Biochemist: The target is the copper chaperone PCu(A)C from an unclassified Streptomyces, possibly just one domain of it: MKKTSTDIKAKAKTAWIRWIPHKGVPHAGYITLENSSDKQYEITKVTSSDYRNIEFYEEIVDSESRSVVRRDKAIVTAKRGLAFEPGGFYLMFKEPTRSLTPGNSARVVFFLDDGTVFKIRMPIATSRENL

The starting binder is a nanobody, numbered sequentially along its chain: QVQLQESGGGLVQPGGSLRLSCAASGRTFSRYPISWFRQAPGKEREFVATAYGNGGVTFYADSVQGRFTVSRDNAKNTVYLQMNSLKPEDTAVYYCAIGTIVAGGPYIPYWGQGTQVTVSS

Co-folded model of the target and the binder:
Amino acid sequence: MKKTSTDIKAKAKTAWIRWIPHKGVPHAGYITLENSSDKQYEITKVTSSDYRNIEFYEEIVDSESRSVVRRDKAIVTAKRGLAFEPGGFYLMFKEPTRSLTPGNSARVVFFLDDGTVFKIRMPIATSRENL
Amino acid sequence: QVQLQESGGGLVQPGGSLRLSCAASGRTFSRYPISWFRQAPGKEREFVATAYGNGGVTFYADSVQGRFTVSRDNAKNTVYLQMNSLKPEDTAVYYCAIGTIVAGGPYIPYWGQGTQVTVSS
Repeated sequence: MKKTSTDIKAKAKTAWIRWIPHKGVPHAGYITLENSSDKQYEITKVTSSDYRNIEFYEEIVDSESRSVVRRDKAIVTAKRGLAFEPGGFYLMFKEPTRSLTPGNSARVVFFLDDGTVFKIRMPIATSRENL
Repeated sequence: QVQLQESGGGLVQPGGSLRLSCAASGRTFSRYPISWFRQAPGKEREFVATAYGNGGVTFYADSVQGRFTVSRDNAKNTVYLQMNSLKPEDTAVYYCAIGTIVAGGPYIPYWGQGTQVTVSS
């Protein structure tokens, strides 16, 4: 059984999954993680019983284009953390295992490189303002 | 304002291939993700694939992963969907859409008029 992280917390009211009204569309996920320790962590995997696959992406915007880069891990900086937010780093939730609509939530597990986990329920909404 | 026109649909036997095109006009093409959706008779419109600006990142529905490839030519304002190993289940009207579907902000897609793909034996 994985031990629960004592160093990583979610900043209040930052966790949510963006619902899109078309079948099969991946859902973007957002959260601000805070790290109270002097140790840097890597998040190497994110899972949920409500989605078959969850991946990391970084959005790169320049004057001529907008693109994304898939990442294998996310760095949670010592004494700071990591924000998954629009225009930056975010989660991609793919292939829901059940019907998920605004007002529902998903159980999400973040795996850290020290073998601990951080668990949270992430509300599903059409926009941040509807949380 | 942007306009989208799909082309390249047709009738093909199972196991065959087709290449769809989506030509965009109006806005700067490279600033937007372009996605393919499809709708079979009696079914909801469903996601197929998406390509981001410079073509580095693509997403696919599980049902088409490994068989379909999306690509873009920003100089021609055109997105392509190469469909290989086609199955009768791929029969649908295929639509392209422009707009952000996996990033933050309002969901405001612009749709093309569609092109019919029929896979029958």

Where does it sit?

Structural biologist: CDR2 meets the target strand around Arg66, Ser67 and Val68. CDR3 reaches target Arg18, Ile20 and Met92, while CDR3 and the framework share the target loop around His22. Every structure and binding verdict here comes from computation, not experiment.

Biochemist: The first trial is Y107Q, in CDR3. How does it fare?

Structural biologist: It scores below the starting design, which remains the template, our best so far. Binder Tyr107 rests against target Ile20, Pro21 and His22 and hydrogen-bonds to His22. The glutamine variant has no reliable placement, so its contacts are unknown.

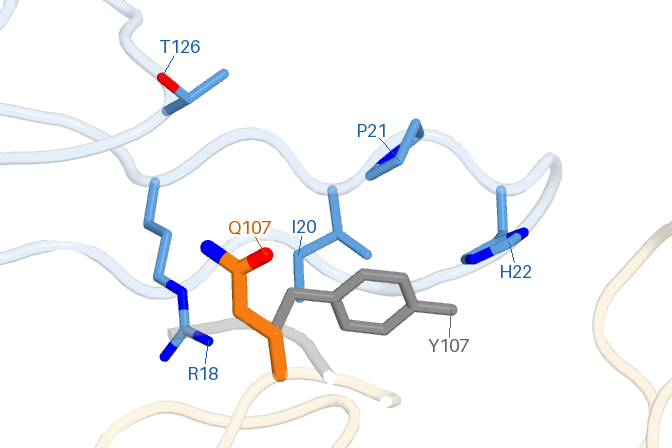
Y107Q near target Ile20, Pro21 and His22, with the old side chain gray, the new one orange and target residues blue. The close-ups each come from a single predicted structure, whose polar contacts are dashed; the text follows the consensus of the predictions, so the two can differ.

Biochemist: What about F59M in CDR2 together with V102P in CDR3?

Structural biologist: The pair is predicted to bind better and becomes the template. Met59 keeps the phenylalanine's contacts with target Tyr57 and Met92 but drops Val68. Pro102 lies against target Ile20 and Ala28, where valine touched Met92. Binder Gly53 loses its backbone hydrogen bond to target Arg66. This trial alone cannot credit either swap.

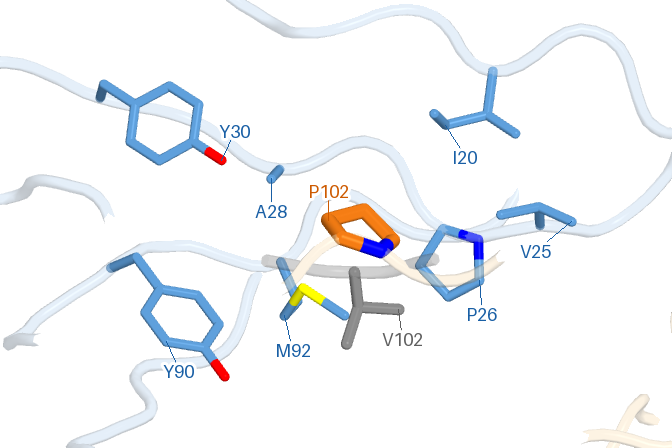
V102P with target Ile20, Ala28 and Met92.

Biochemist: And reversing one of them, with M59F?

Structural biologist: It scores about level, so Met59 stays. Both side chains cover target Tyr57 and Met92, and phenylalanine adds Lys94. That suggests the earlier gain came mainly from Pro102, whose compact ring may suit its nonpolar neighbours.

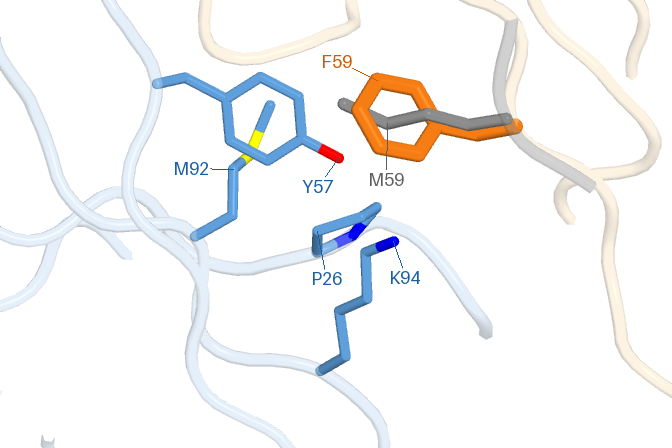
M59F with target Tyr57, Met92 and Lys94.

Biochemist: What does G53P do in CDR2?

Structural biologist: The modelled interaction gets much stronger, and this is the new template. Glycine only grazed target Arg66, whereas proline nestles against Ser67 and makes a backbone hydrogen bond to it. Binder Arg31 and Val57 gain backbone-to-backbone bonds with target Arg66 and Val68, respectively, though binder Ile101 leaves target Val25. Proline probably holds CDR2 in a shape that fits the strand.

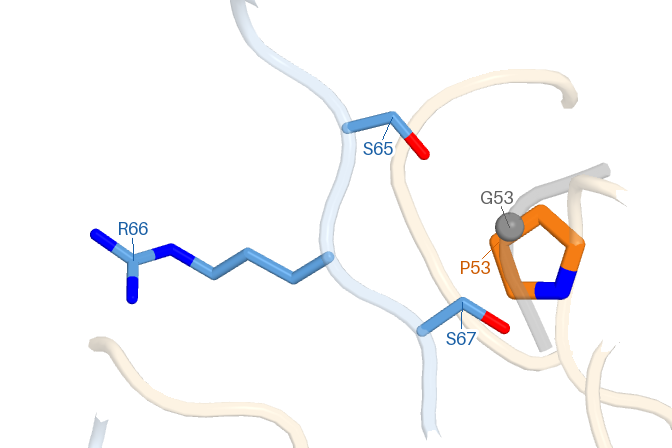
G53P with target Ser65, Arg66 and Ser67.

Biochemist: Next door, Y52R?

Structural biologist: That is predicted to bind far worse. Binder Tyr52 lies on target Ser67 and Val68, and with arginine the complex cannot be placed with confidence. A flexible, charged chain may be a poor substitute for a ring there, especially near target Arg66.

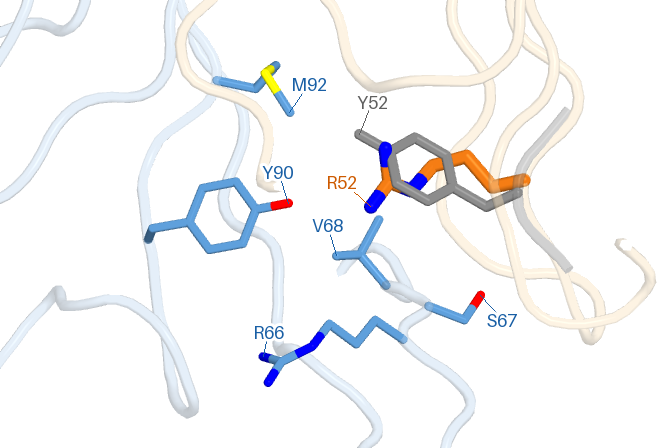
Y52R, laid onto the earlier design's pose, with target Arg66, Ser67 and Val68.

Biochemist: How does Y107Q do on the current template?

Structural biologist: This time the score is essentially unchanged, and Tyr107 stays. Glutamine keeps none of the tyrosine's hold on target Ile20, Pro21 and His22, so the contacts don't explain the tie. Perhaps the improved CDR2 makes the loss tolerable.

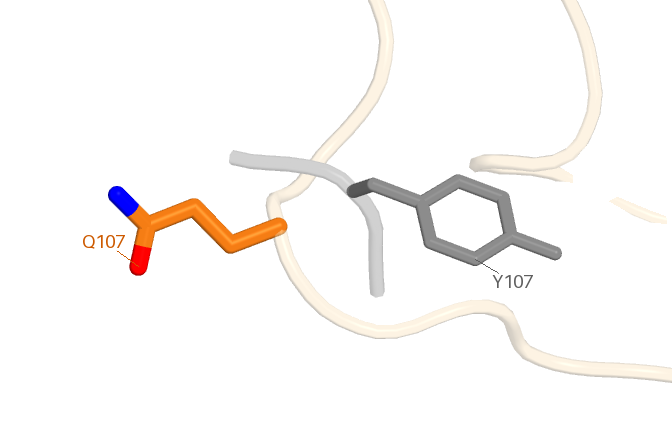
Y107Q, with the old binder laid onto the new pose and no target residue close enough to draw.

Biochemist: Take G56K in CDR2 with G104F in CDR3.

Structural biologist: Together they score far below the template. Gly56 brushed target Ser67, Val68 and Val69, while lysine finds no lasting partner. Phe104 reaches target Glu59, Arg66 and Pro86, where glycine had no stable contact. Binder Asn54 gains a hydrogen bond to target Ser67, but Pro53 and Val57 lose their backbone bonds to the strand. Disturbing CDR2 may be the cost, though neither swap is isolated.

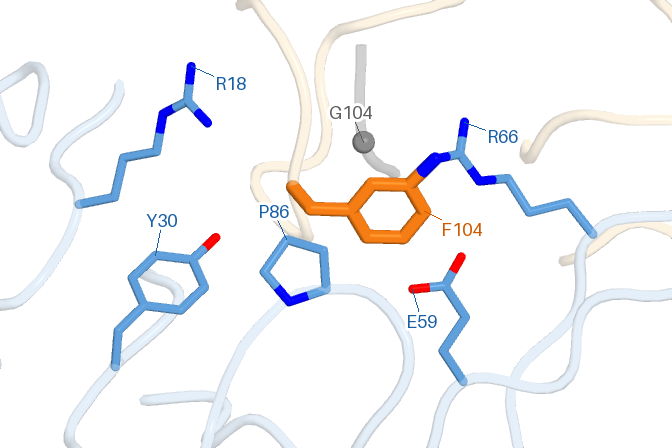
G104F with target Glu59, Arg66 and Pro86.

Biochemist: What happens with R31S, in CDR1?

Structural biologist: It is predicted to weaken binding. Binder Arg31 bonded backbone to backbone with target Arg66; serine just leans on Ser65, and binder Thr100 comes off target His22. Serine has the same backbone atoms, so the arginine side chain presumably helps position the loop.

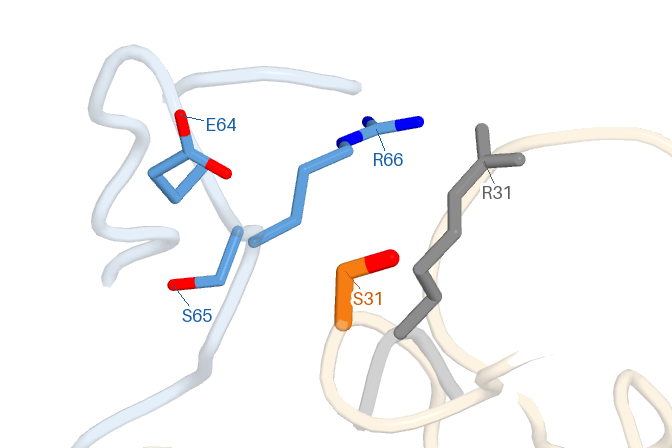
R31S with target Glu64, Ser65 and Arg66.

Biochemist: And V57L in CDR2 plus T100A in CDR3?

Structural biologist: The modelled interaction gets weaker. Val57 touched target Val68, Val69 and Arg70, with a backbone bond to Val68. Leucine touches target Tyr57 and Val68 without that bond. Ala100 gives up threonine's contact with target His22 and only skims Ile20 and Val25. Binder Met59 and Pro53 also lose packing, although Arg45 gains a backbone bond to target Lys23. Valine's branched shape may suit strand pairing better, but either swap could be responsible.

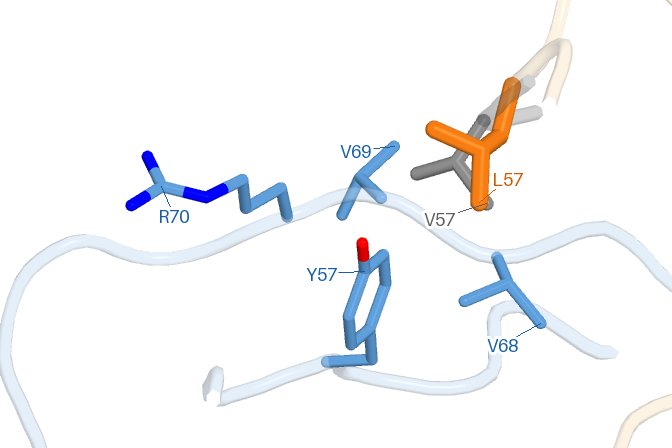
V57L with target Tyr57, Val68, Val69 and Arg70.

Biochemist: How about A103F, in CDR3?

Structural biologist: It scores above the template and replaces it. Alanine hardly reached target Arg66, but the ring spreads over Glu59, Arg66, Ser67 and Val68, probably covering surface left open before. CDR2 adjusts too: Asn54 hydrogen-bonds to target Arg66 and Ser67, and Gly56 to Ser67. In exchange, binder Arg31 loses its bond to Arg66, and Tyr52 and Pro53 stop packing against Ser67.

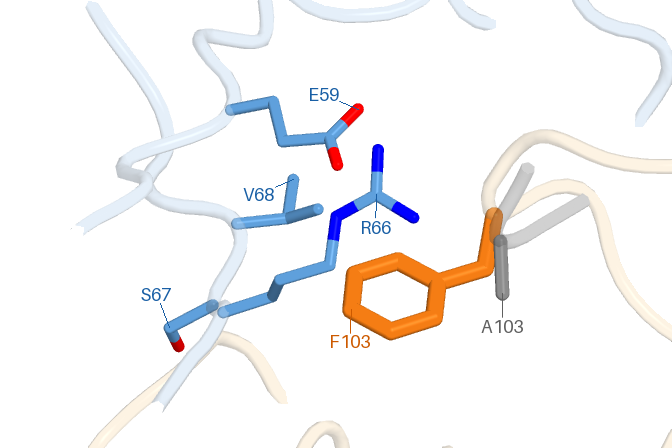
A103F with target Glu59, Arg66, Ser67 and Val68.

Biochemist: What of two aspartates, S30D in CDR1 and N54D in CDR2?

Structural biologist: They are predicted to weaken binding sharply. Ser30 had no persistent contact, and Asp30 scarcely meets target Ser65. Asp54 forfeits both of the asparagine's hydrogen bonds and merely grazes target Ser65 and Ser67.

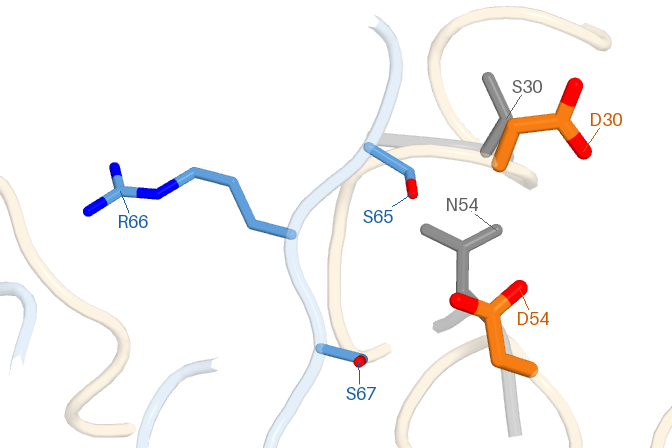
N54D and S30D with target Ser65, Arg66 and Ser67.

Biochemist: And N54D alone?

Structural biologist: It also scores below the template, though less severely, so S30D seems to have added to the harm. Asp54 bonds to target Ser65 instead of Arg66 and Ser67. Asparagine's amide can donate a hydrogen bond to a backbone carbonyl and charged aspartate cannot, which may explain the lost link to Arg66.

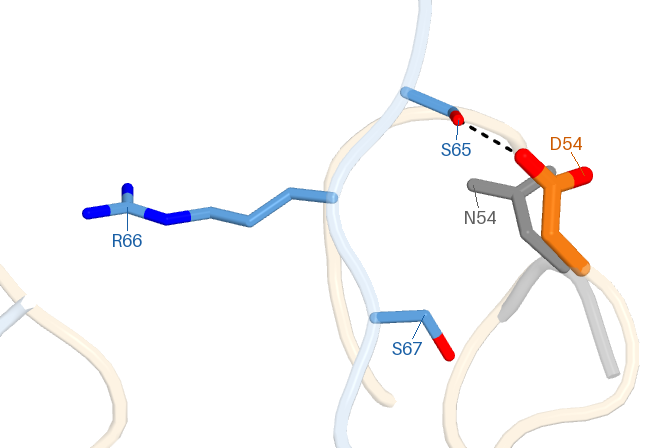
N54D with target Ser65, Arg66 and Ser67.

Biochemist: What does G56A do?

Structural biologist: The modelled interaction becomes far weaker. Gly56 made a backbone bond to target Ser67, and alanine holds no contact. Binder Asn54 loses its bond to target Arg66, and Val57 its pairing with Val68. This turn may need a backbone shape that only glycine adopts easily.

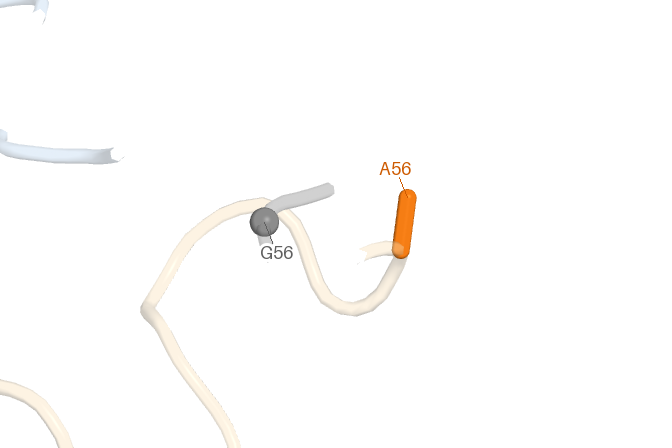
G56A, with the old binder laid onto the new pose and no target residue near enough to draw.

Biochemist: Back in CDR3, Y107F?

Structural biologist: It is predicted to bind worse. Without the hydroxyl, the hydrogen bond to target His22 goes, and the ring contacts Arg18 and Ile20, leaving Pro21 and His22. Binder Phe47, Val57 and Met59 shed contacts too. The hydroxyl may seat the ring, though glutamine's earlier tie shows that this bond isn't always needed.

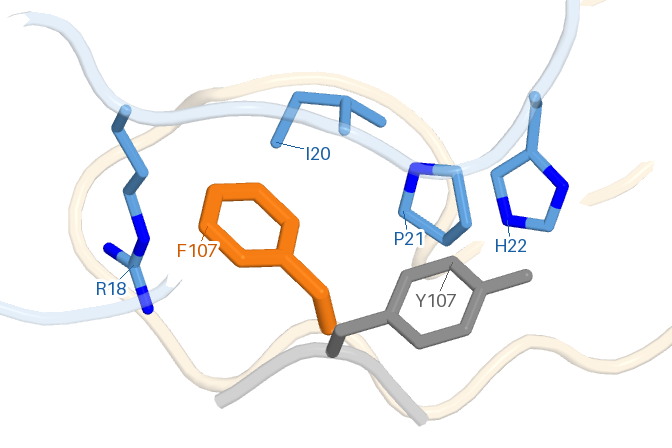
Y107F with target Arg18, Ile20, Pro21 and His22.

Biochemist: And G56F, in CDR2?

Structural biologist: That falls far below the template in score. Phenylalanine loses the glycine's bond to target Ser67 and settles on nothing. Binder Pro53 and Asn54 lose their respective bonds to Ser67 and Arg66, and gains elsewhere, including a salt bridge from binder Glu46 to target Lys23, don't compensate. Every variant with a side chain at 56 fares badly, consistent with a need for glycine.

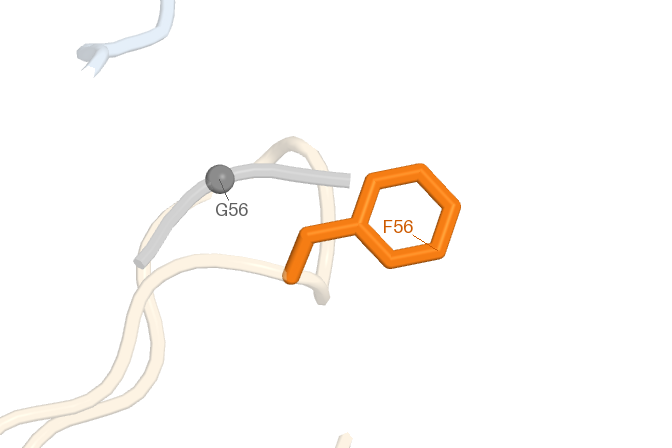
G56F, with the old binder laid onto the new pose and no target residue within drawing range.

Biochemist: What about I101W with Y107D, both in CDR3?

Structural biologist: The combination is predicted to weaken binding. Trp101 adds target Val25 to the isoleucine's contact with Pro26, but Asp107 abandons Ile20, Pro21 and His22. The pose shifts: binder Pro102 and Phe103 pick up new contacts, while Asn54 loses both bonds to the strand. The two swaps' effects can't be separated.

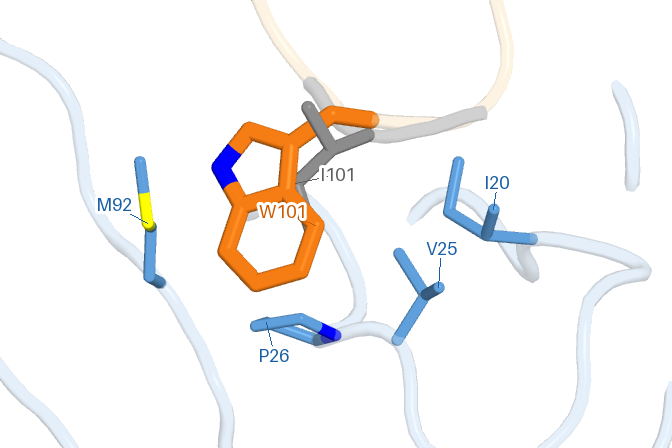
I101W with target Ile20, Val25, Pro26 and Met92.

Biochemist: Which design comes out best overall?

Structural biologist: The one carrying G53P, F59M, V102P and A103F. It has a confidently modelled interface and is predicted to bind far better than the start: QVQLQESGGGLVQPGGSLRLSCAASGRTFSRYPISWFRQAPGKEREFVATAYPNGGVTMYADSVQGRFTVSRDNAKNTVYLQMNSLKPEDTAVYYCAIGTIPFGGPYIPYWGQGTQVTVSS

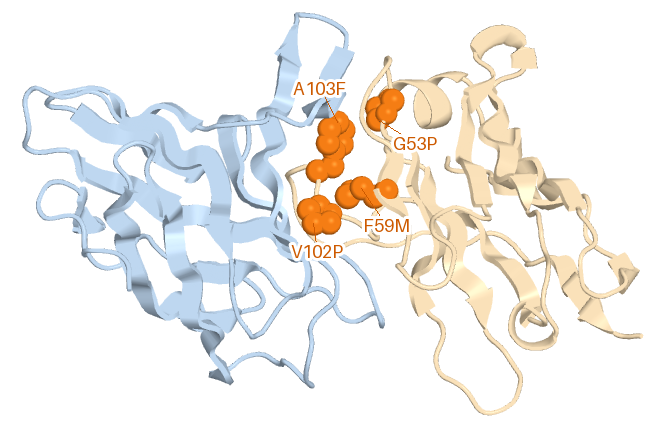
The whole final complex, with the target pale blue, the binder pale orange and side chains that differ from the start as orange spheres.

Biochemist: So what does this target want from a binder?

Structural biologist: The predictions favor a CDR2 shaped to hydrogen-bond along target Arg66 to Val68: rigid Pro53, neutral Asn54, Gly56 and probably Val57, with aromatic Tyr52 alongside. Methionine or phenylalanine serves at binder position 59, over target Tyr57 and Met92. In CDR3, they favor compact Pro102 against target Ile20 and Ala28, the Phe103 ring across the strand and, less consistently, Tyr107 at His22. Framework Phe37, Phe47 and Trp111 cover the His22 loop, though no trial varies them. The models argue against arginine at binder position 52, aspartate at 54, serine at 31, phenylalanine at 107 and any side chain at 56.